# Nanobody Recognition of a Plakobranchidae Glutathione Peroxidase

The target is glutathione peroxidase from Plakobranchidae: MIKKESAMDWKRTTWACSTKCLFVLLLCSLVSQCNCDNEEDFYSYTVKDIHGNKVSLEAYRGKVSLVANVASECGYTDNHYSGMVLLQQTFAHTGRFNVLAFPCNQFGEQEPGSDEEIYHFAHDKRKINFPLFAKVNVRDRDVDPAWLYLSRTSEEVPKWNFYKYLVNHNGHVINVWGPQVDPEDVREDIHRAILETYNHDQNNRDEF

The starting nanobody, numbered sequentially, is: EVQLVESGGGLVQAGGSLRLSCVASGITISNKAMAWYRQPPGNERDWVATINGDRTYYADSVKGRFTVSRDNAKNTLYLQMNSLEPEDTATYYCWDATFQIWGQGTLVTVSS

Structure prediction before any mutation:
Amino acid sequence: MIKKESAMDWKRTTWACSTKCLFVLLLCSLVSQCNCDNEEDFYSYTVKDIHGNKVSLEAYRGKVSLVANVASECGYTDNHYSGMVLLQQTFAHTGRFNVLAFPCNQFGEQEPGSDEEIYHFAHDKRKINFPLFAKVNVRDRDVDPAWLYLSRTSEEVPKWNFYKYLVNHNGHVINVWGPQVDPEDVREDIHRAILETYNHDQNNRDEF
Amino acid sequence: EVQLVESGGGLVQAGGSLRLSCVASGITISNKAMAWYRQPPGNERDWVATINGDRTYYADSVKGRFTVSRDNAKNTLYLQMNSLEPEDTATYYCWDATFQIWGQGTLVTVSS
């Protein structure tokens, strides 16, 4: 891989978005709506941390994320928390990977606690080493915008607790797994995605 | 225990400069994603700047005026604020993305 269509692809994405708003030369405000600098990806969203503060996901851009809807009272809970802790530990030395956990009560009402109770479960009982966010909805009504991005761009809406979305360094979903797939079984996909971050960094450094 | 302690806030006239510091303890901040946020009086906390590895990102309202950096030897994150405007008046917070820890904040007041 590969080549450098990078200049053309970069430039084309920027210009194509601007010009693809069709006949926008004289058309009213449509030109202003096609803004390639505002291309949305997972890391362009703002969410709430487990303490209720708004935080930008830009902090995770350039890294690989395993994004999961979690619950404390599910049959998959013990295995998934343990497996995700191990994944975070396994790739910690790279500085290029995070599990991003979002509590959700939509499946069997298996995450009924307050954000404070969820924090206590995750940190005090499960000793997590990865980021935890405020409880969200991931489907149906009042869906968190970041989760709507995950489901729409992957065409996979969570059907139970512990759906896992692998998000690459550019904020695009590259794999999705349901709760029957253990976190440990996705390790190779994570490793491969991390290797791609080194290729990306090399290309960007050359553009400086 | 992970802690972030901000300092360097104060009163400055419009057009002036300040440098904020955030000293980290309990973690090593090298190559980690860290950010500055600010909360203007009576408003929600807004993102200001992020440093992630060697990359930096800025809110549109501060681009060209603010610079985020870090000193790994001192385990300290900095925010250099130049060309300050009264609208920059806020409490500024340091944040760590990995442990999701907030500092206590340092107040910056920019007078006309």
């Amino acid at each position: 891989m590969i080549k450098k269509e990078s200049a053309m692809d970069w430039k084309r994405t920027t210009w194509a978005c601007s010009t693809k708003c069709l006949f926008v030369l004289l058309l009213c405000s449509l030109v202003s709506q096609c803004n390639c600098d505002n291309e949305e990806d997972f890391y362009s969203y703002t969410v709430k941390d487990i303490h209720g503060n708004k935080v930008s996901l830009e902090a995770y851009r350039g890294k690989v994320s395993l994004v999961a809807n979690v619950a404390s009272e599910c049959g998959y809970t013990d295995n998934h928390y343990s497996g995700m802790v191990l994944l975070q530990q396994t790739f910690a030395h790279t500085g290029r990977f995070n599990v991003l956990a979002f509590p959700c009560n939509q499946f069997g009402e298996q995450e009924p606690g307050s954000d404070e109770e969820i924090y206590h479960f995750a940190h005090d009982k499960r000793k997590i080493n990865f980021p935890l966010f405020a409880k969200v909805n991931v489907r149906d009504r009042d869906v968190d915008p970041a989760w709507l991005y995950l489901s729409r761009t992957s065409e996979e809406v969570p059907k139970w607790n512990f759906y896992k979305y692998l998000v690459n360094h550019n904020g695009h979903v590259i794999n999705v797994w349901g709760p029957q797939v253990d976190p440990e079984d996705v390790r190779e996909d994570i490793h491969r995605a991390i290797l791609e971050t080194y290729n990306h960094d090399q290309n960007n450094r050359d553009e400086f | 225990e992970v802690q972030l302690v901000e300092s360097g806030g104060g009163l400055v006239q419009a057009g002036g400069s300040l440098r904020l510091s955030c000293v980290a303890s309990g973690i090593t901040i090298s190559n980690k994603a860290m950010a500055w946020y600010r909360q203007p009086p009576g408003n929600e906390r807004d993102w200001v700047a992020t440093i992630n590895g060697d990359r930096t990102y800025y809110a549109d309202s501060v681009k060209g005026r603010f610079t985020v950096s870090r000193d790994n030897a001192k385990n300290t994150l900095y925010l250099q604020m130049n060309s300050l405007e009264p609208e920059d008046t806020a409490t500024y917070y340091c944040w760590d993305a990995t442990f999701q820890i907030w500092g206590q904040g340092t107040l910056v007041t920019v007078s006309s």

No binder here has been made or tested; all structures and binding effects are computed predictions.

## A97K

The binder's Ala97, in CDR3, rests against target Tyr60 and hydrogen-bonds to it through its own backbone. A97K is flagged as probably far looser in predicted binding than the starting design. No reliable pose emerges, but a long, charged side chain may fit poorly here. Ala97 stays.

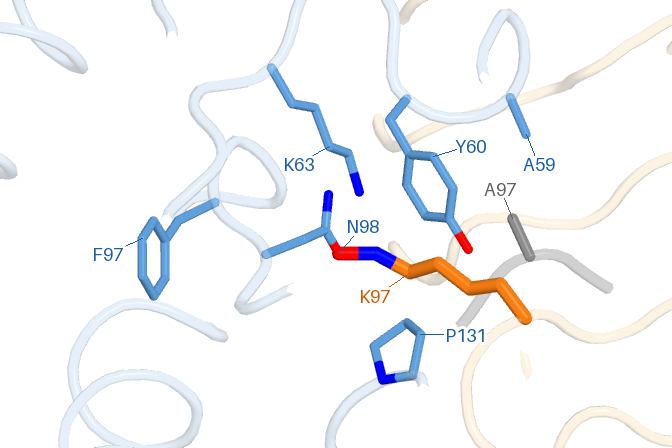
A97K, with the old side chain gray, the new one orange and target residues, including Tyr60 and Lys63, blue. Throughout, dashed lines are the polar contacts of just the one model drawn; a bond that most other predictions lack is treated as absent in the text.

## Q100R

Gln100, in CDR3, lies against target Pro131 and Leu132 and hydrogen-bonds to the latter's backbone. Q100R, applied to this nanobody, is predicted to yield a much looser binder. The candidate cannot be placed confidently; arginine may be unable to reproduce glutamine's fit. Gln100 stays.

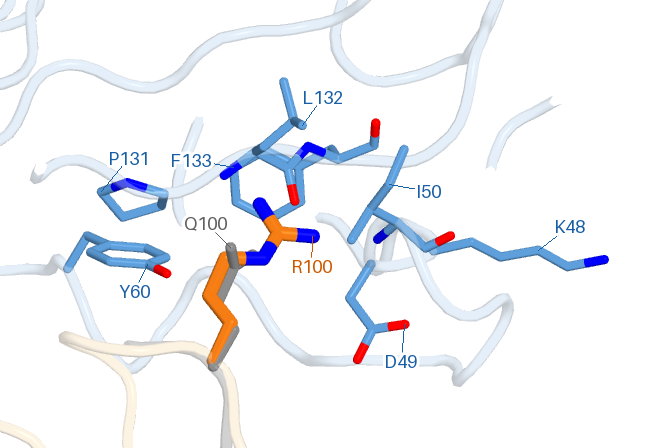
Q100R, laid onto the earlier design's pose, near target Asp49, Pro131 and Leu132.

## G53F and Y57R

In CDR2, Gly53 has no lasting target contact, while Tyr57 leans on target Arg61. Think of G53F with Y57R as a predicted upgrade to binding.

Phe53 reaches target Arg96, and Arg57 forms a salt bridge with target Glu58, although close to the like-charged Arg61. Added contact surface or charge pairing could explain the gain, but neither replacement is isolated. This candidate becomes the best design so far.

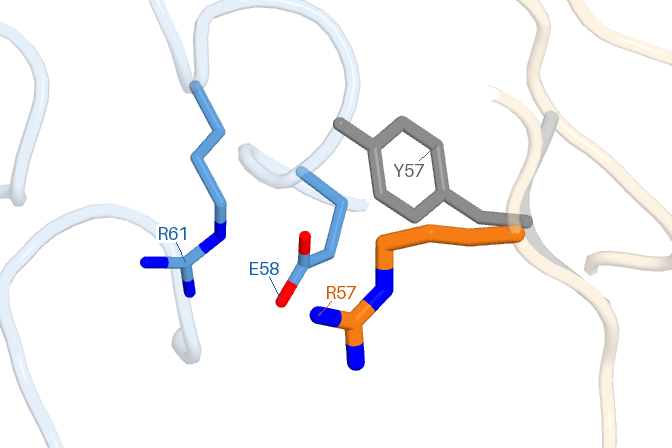
Y57R beside target Glu58 and Arg61.

## R55Y and A97D

Arg55 in CDR2 forms a salt bridge with target Asp201, and Ala97 in CDR3 meets target Tyr60. The bottom line on R55Y with A97D is much poorer predicted binding.

The pose shifts. Tyr55 only grazes Asp201, Asp97 loses the backbone hydrogen bond to Tyr60, and binder Asn52 releases the backbone of target Arg61. The lost ion pair or the cost of stripping water from aspartate could be responsible. Neither replacement is kept.

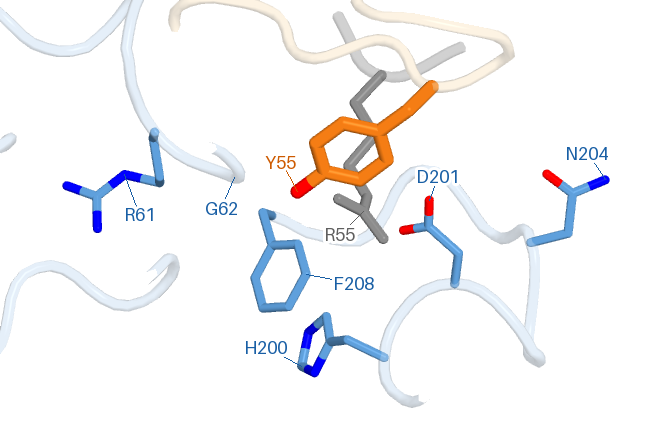
R55Y near target Arg61, Gly62 and Asp201.

## D54G

Asp54, in CDR2, pairs with target Arg205. There is reason to expect that D54G makes binding neither stronger nor weaker. Glycine has no persistent contact, suggesting that the salt bridge contributes little, as is common when water competes for the charges. Asp54 stays.

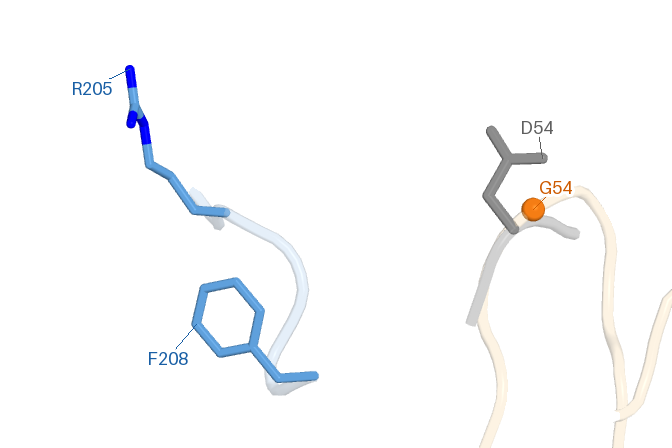
D54G near target Arg205 and Phe208.

## T56L

Thr56, in CDR2, does not engage the target steadily. Carrying T56L, the nanobody is predicted to bind like the best design so far. Leucine finds no partner either, so its added hydrophobic surface apparently goes unused, and binder Arg57 stops packing against target Glu58 without evident cost. Thr56 stays.

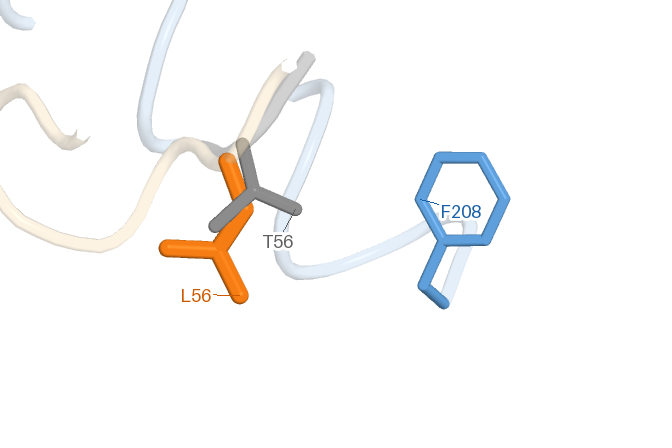
T56L with target Phe208.

## T28S, K32L and R57Y

In CDR1, Thr28 has no stable contact and Lys32 brushes target Lys63; in CDR2, Arg57 pairs with target Glu58 near target Arg61. The combination of T28S, K32L and R57Y is flagged as probably tighter in modelled binding.

The restored Tyr57 lies against Arg61. Ser28 and Leu32 hold no target residue, but binder Asn31 gains hydrogen bonds to target Lys63 and His93, as does binder Thr98 to target Asn98. Removing positive charges near Arg61 and Lys63 may ease repulsion, although the individual effects cannot be separated. All three replacements carry forward.

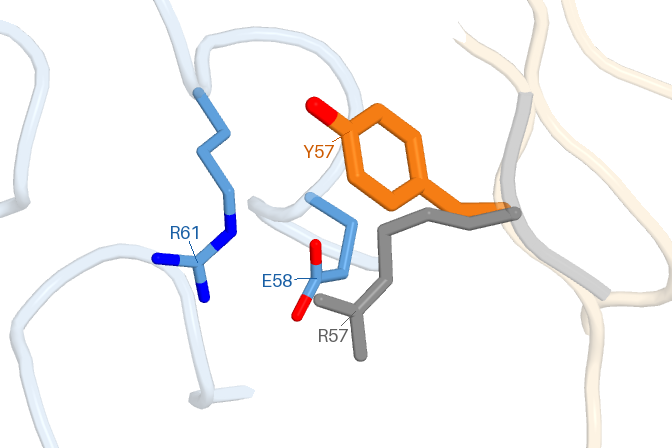
R57Y beside target Glu58 and Arg61.

## W95I

Trp95, in CDR3, covers target Val55 and Ala59. Applied to this design, W95I yields a far looser binder in the prediction. No dependable pose results. Isoleucine is also hydrophobic, so the patch probably needs the breadth of the indole ring. Trp95 stays.

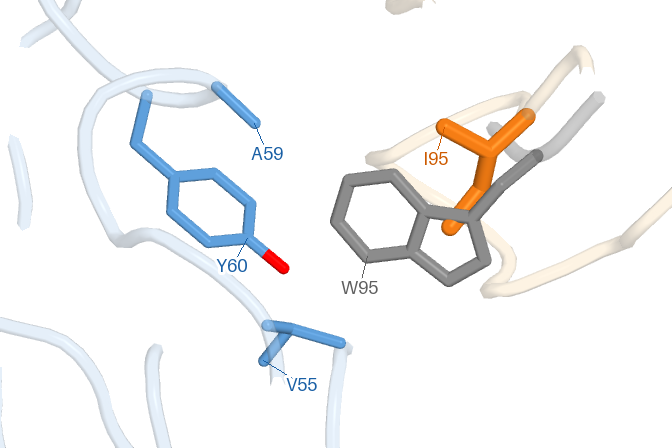
W95I near target Val55, Ala59 and Tyr60.

## N31R, T50S and F99Y

Asn31 in CDR1 hydrogen-bonds to target Lys63 and His93 and touches Gly95. Thr50 in CDR2 meets target Ala59, while Phe99 in CDR3 has no regular partner. Think of N31R, T50S and F99Y together as a computed downgrade to binding.

Arg31 touches His93 and Gly95 without the hydrogen bonds, Ser50 scarcely reaches the target, and Tyr99 remains unengaged. Lost polar bonds and thinner packing may outweigh new contacts by binder Arg55 and Trp95. The candidate is set aside.

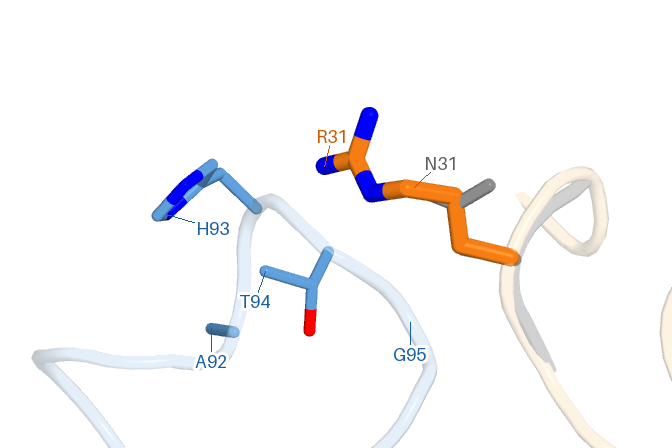
N31R near target His93 and Gly95.

## T50N, Y57F and Q100E

Binder Thr50 and Tyr57 touch target Ala59 and Arg61, respectively, and binder Gln100 hydrogen-bonds to the backbone of target Leu132. The bottom line on T50N, Y57F and Q100E is a large loss of predicted binding.

Without a trustworthy pose, contacts cannot identify the cause. One possibility is that glutamate lacks the hydrogen-bond donor of glutamine's amide. None of these replacements is kept.

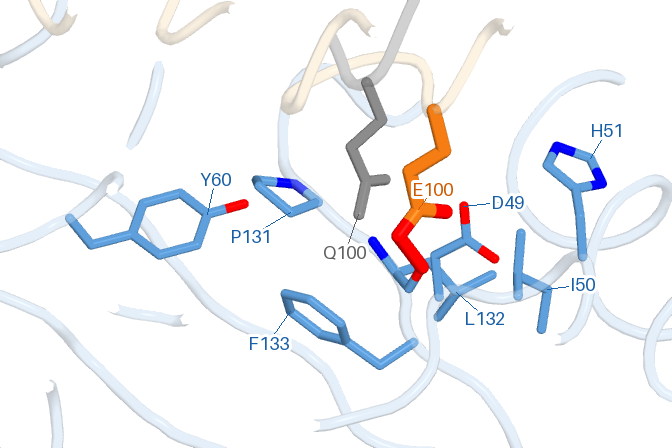
Q100E near target Asp49, Pro131 and Leu132.

## F53W, A97L and Q100M

Binder Phe53 lies on target Gly95 and Arg96, Ala97 on target Tyr60, and Gln100 against target Pro131 and the Leu132 backbone. There is reason to expect that F53W, A97L and Q100M together make binding much weaker.

Packing broadens: Trp53 reaches target Gly62 and Lys63, Leu97 target Ala59, and Met100 target Asp49 and Phe133. However, the hydrogen bonds to target Leu132, His93 and Asn98 disappear. Added bulk seems a poor substitute for that polar fit, and the candidate is dropped.

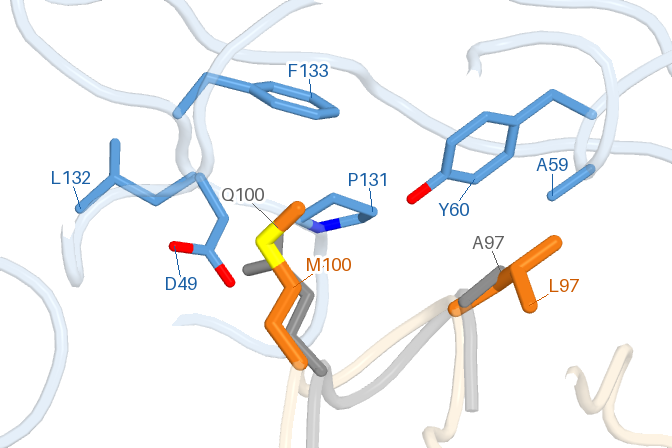
Q100M and A97L near target Tyr60, Pro131 and Leu132.

## F53I

Phe53, in CDR2, rests on target Gly95 and Arg96. Carrying F53I, the nanobody is expected to bind about as well as the best design so far. Isoleucine still touches Arg96, suggesting that an aromatic ring is unnecessary here. Phe53 stays.

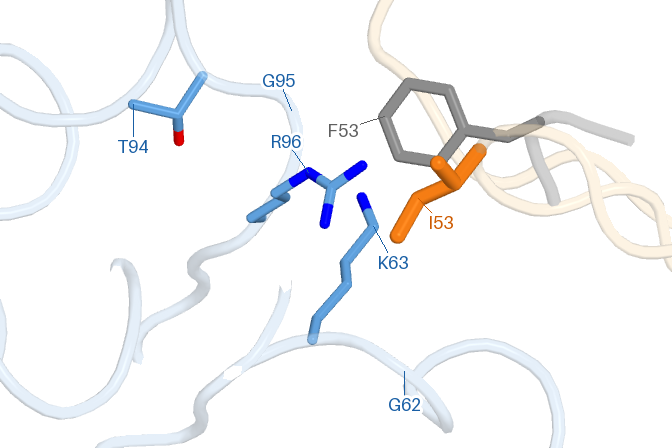
F53I beside target Gly95 and Arg96.

## N31Y, F53L and R55T

Binder Asn31 hydrogen-bonds to target Lys63 and His93, Phe53 meets target Gly95 and Arg96, and Arg55 pairs with target Asp201. The set N31Y, F53L and R55T is flagged as probably looser in computed binding.

Tyr31 retains only packing against Gly95, Leu53 touches Arg96, and Thr55 disengages. Since isoleucine is tolerated at position 53, the lost hydrogen bonds or salt bridge seem likelier causes. The candidate is not kept.

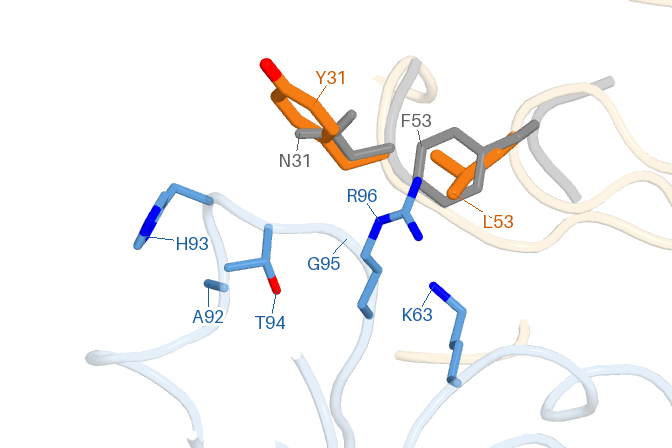
N31Y and F53L near target His93, Gly95 and Arg96.

## F53E

The ring of binder Phe53 contacts the target loop at Gly95 and Arg96. F53E, applied here, is predicted to yield a binder equivalent to the best design so far. Glutamate forms a salt bridge with Arg96, which may offset the lost packing. Phe53 stays.

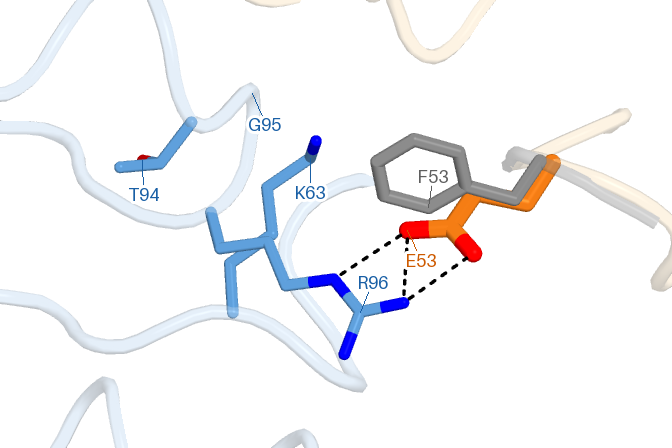
F53E near target Lys63 and Arg96.

## T50I

Thr50, in CDR2, sits against Ala59 on a target helix. Think of T50I as an upgrade to predicted binding.

Isoleucine contacts target Glu58 as well as Ala59. Framework Asp46 gains a salt bridge to target Lys54, while binder Asn31 loses its bond to target Lys63 and binder Trp47 leaves Glu58. A larger, nonpolar side chain with threonine's branching probably covers the helix better. The replacement is kept.

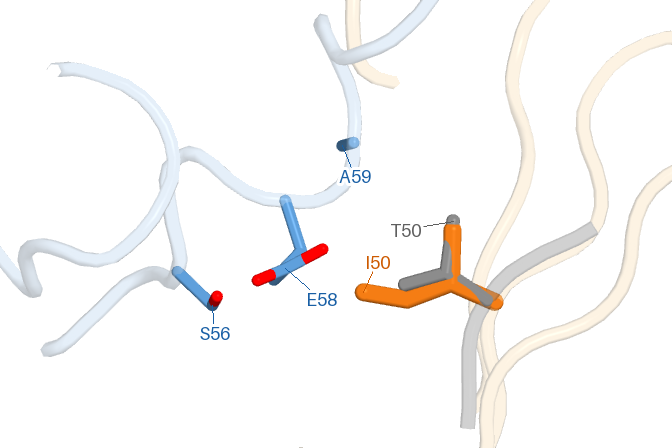
T50I beside target Ser56, Glu58 and Ala59.

## The resulting design: T28S, K32L, T50I and G53F

The best design overall has a confidently modelled interface and is predicted to bind far better than the start.

Its sequence is: EVQLVESGGGLVQAGGSLRLSCVASGISISNLAMAWYRQPPGNERDWVAIINFDRTYYADSVKGRFTVSRDNAKNTLYLQMNSLEPEDTATYYCWDATFQIWGQGTLVTVSS

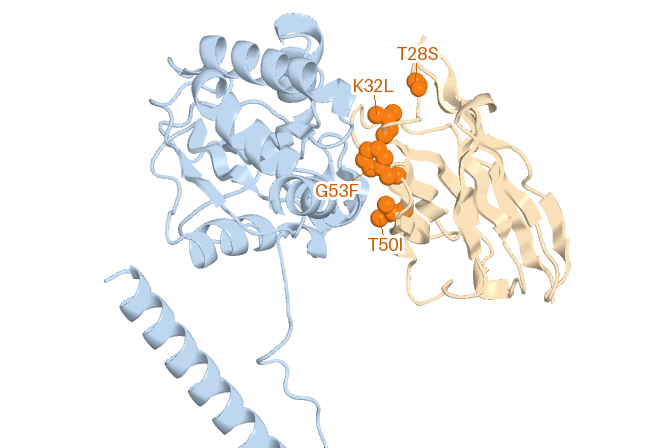
The final complex, with the target pale blue, the binder pale orange and side chains that differ from the start as orange spheres.

## What this target wants

The predictions favor hydrophobic cover over target Val55 and Ala59, supplied by the binder's broad Trp95 and branched Ile50, with framework Tyr37 and Trp102 alongside. They also favor a small Ala97 against target Tyr60 and a neutral Gln100 amide at the backbone of target Leu132. Binder Asn31, Asn52 and Thr98 add hydrogen bonds, and Tyr57 rests on target Arg61, though their separate contributions are unresolved.

Binder position 53 accepts phenylalanine, isoleucine or glutamate beside target Arg96, and the replacements at 54 and 56 matter little. The predictions argue against shrinking Trp95, placing charge or extra bulk at 97 or 100, and trading hydrogen bonds for packing. More tentatively, they favor keeping Arg55 and leaving binder positions 32 and 57 uncharged near target Lys63 and Arg61.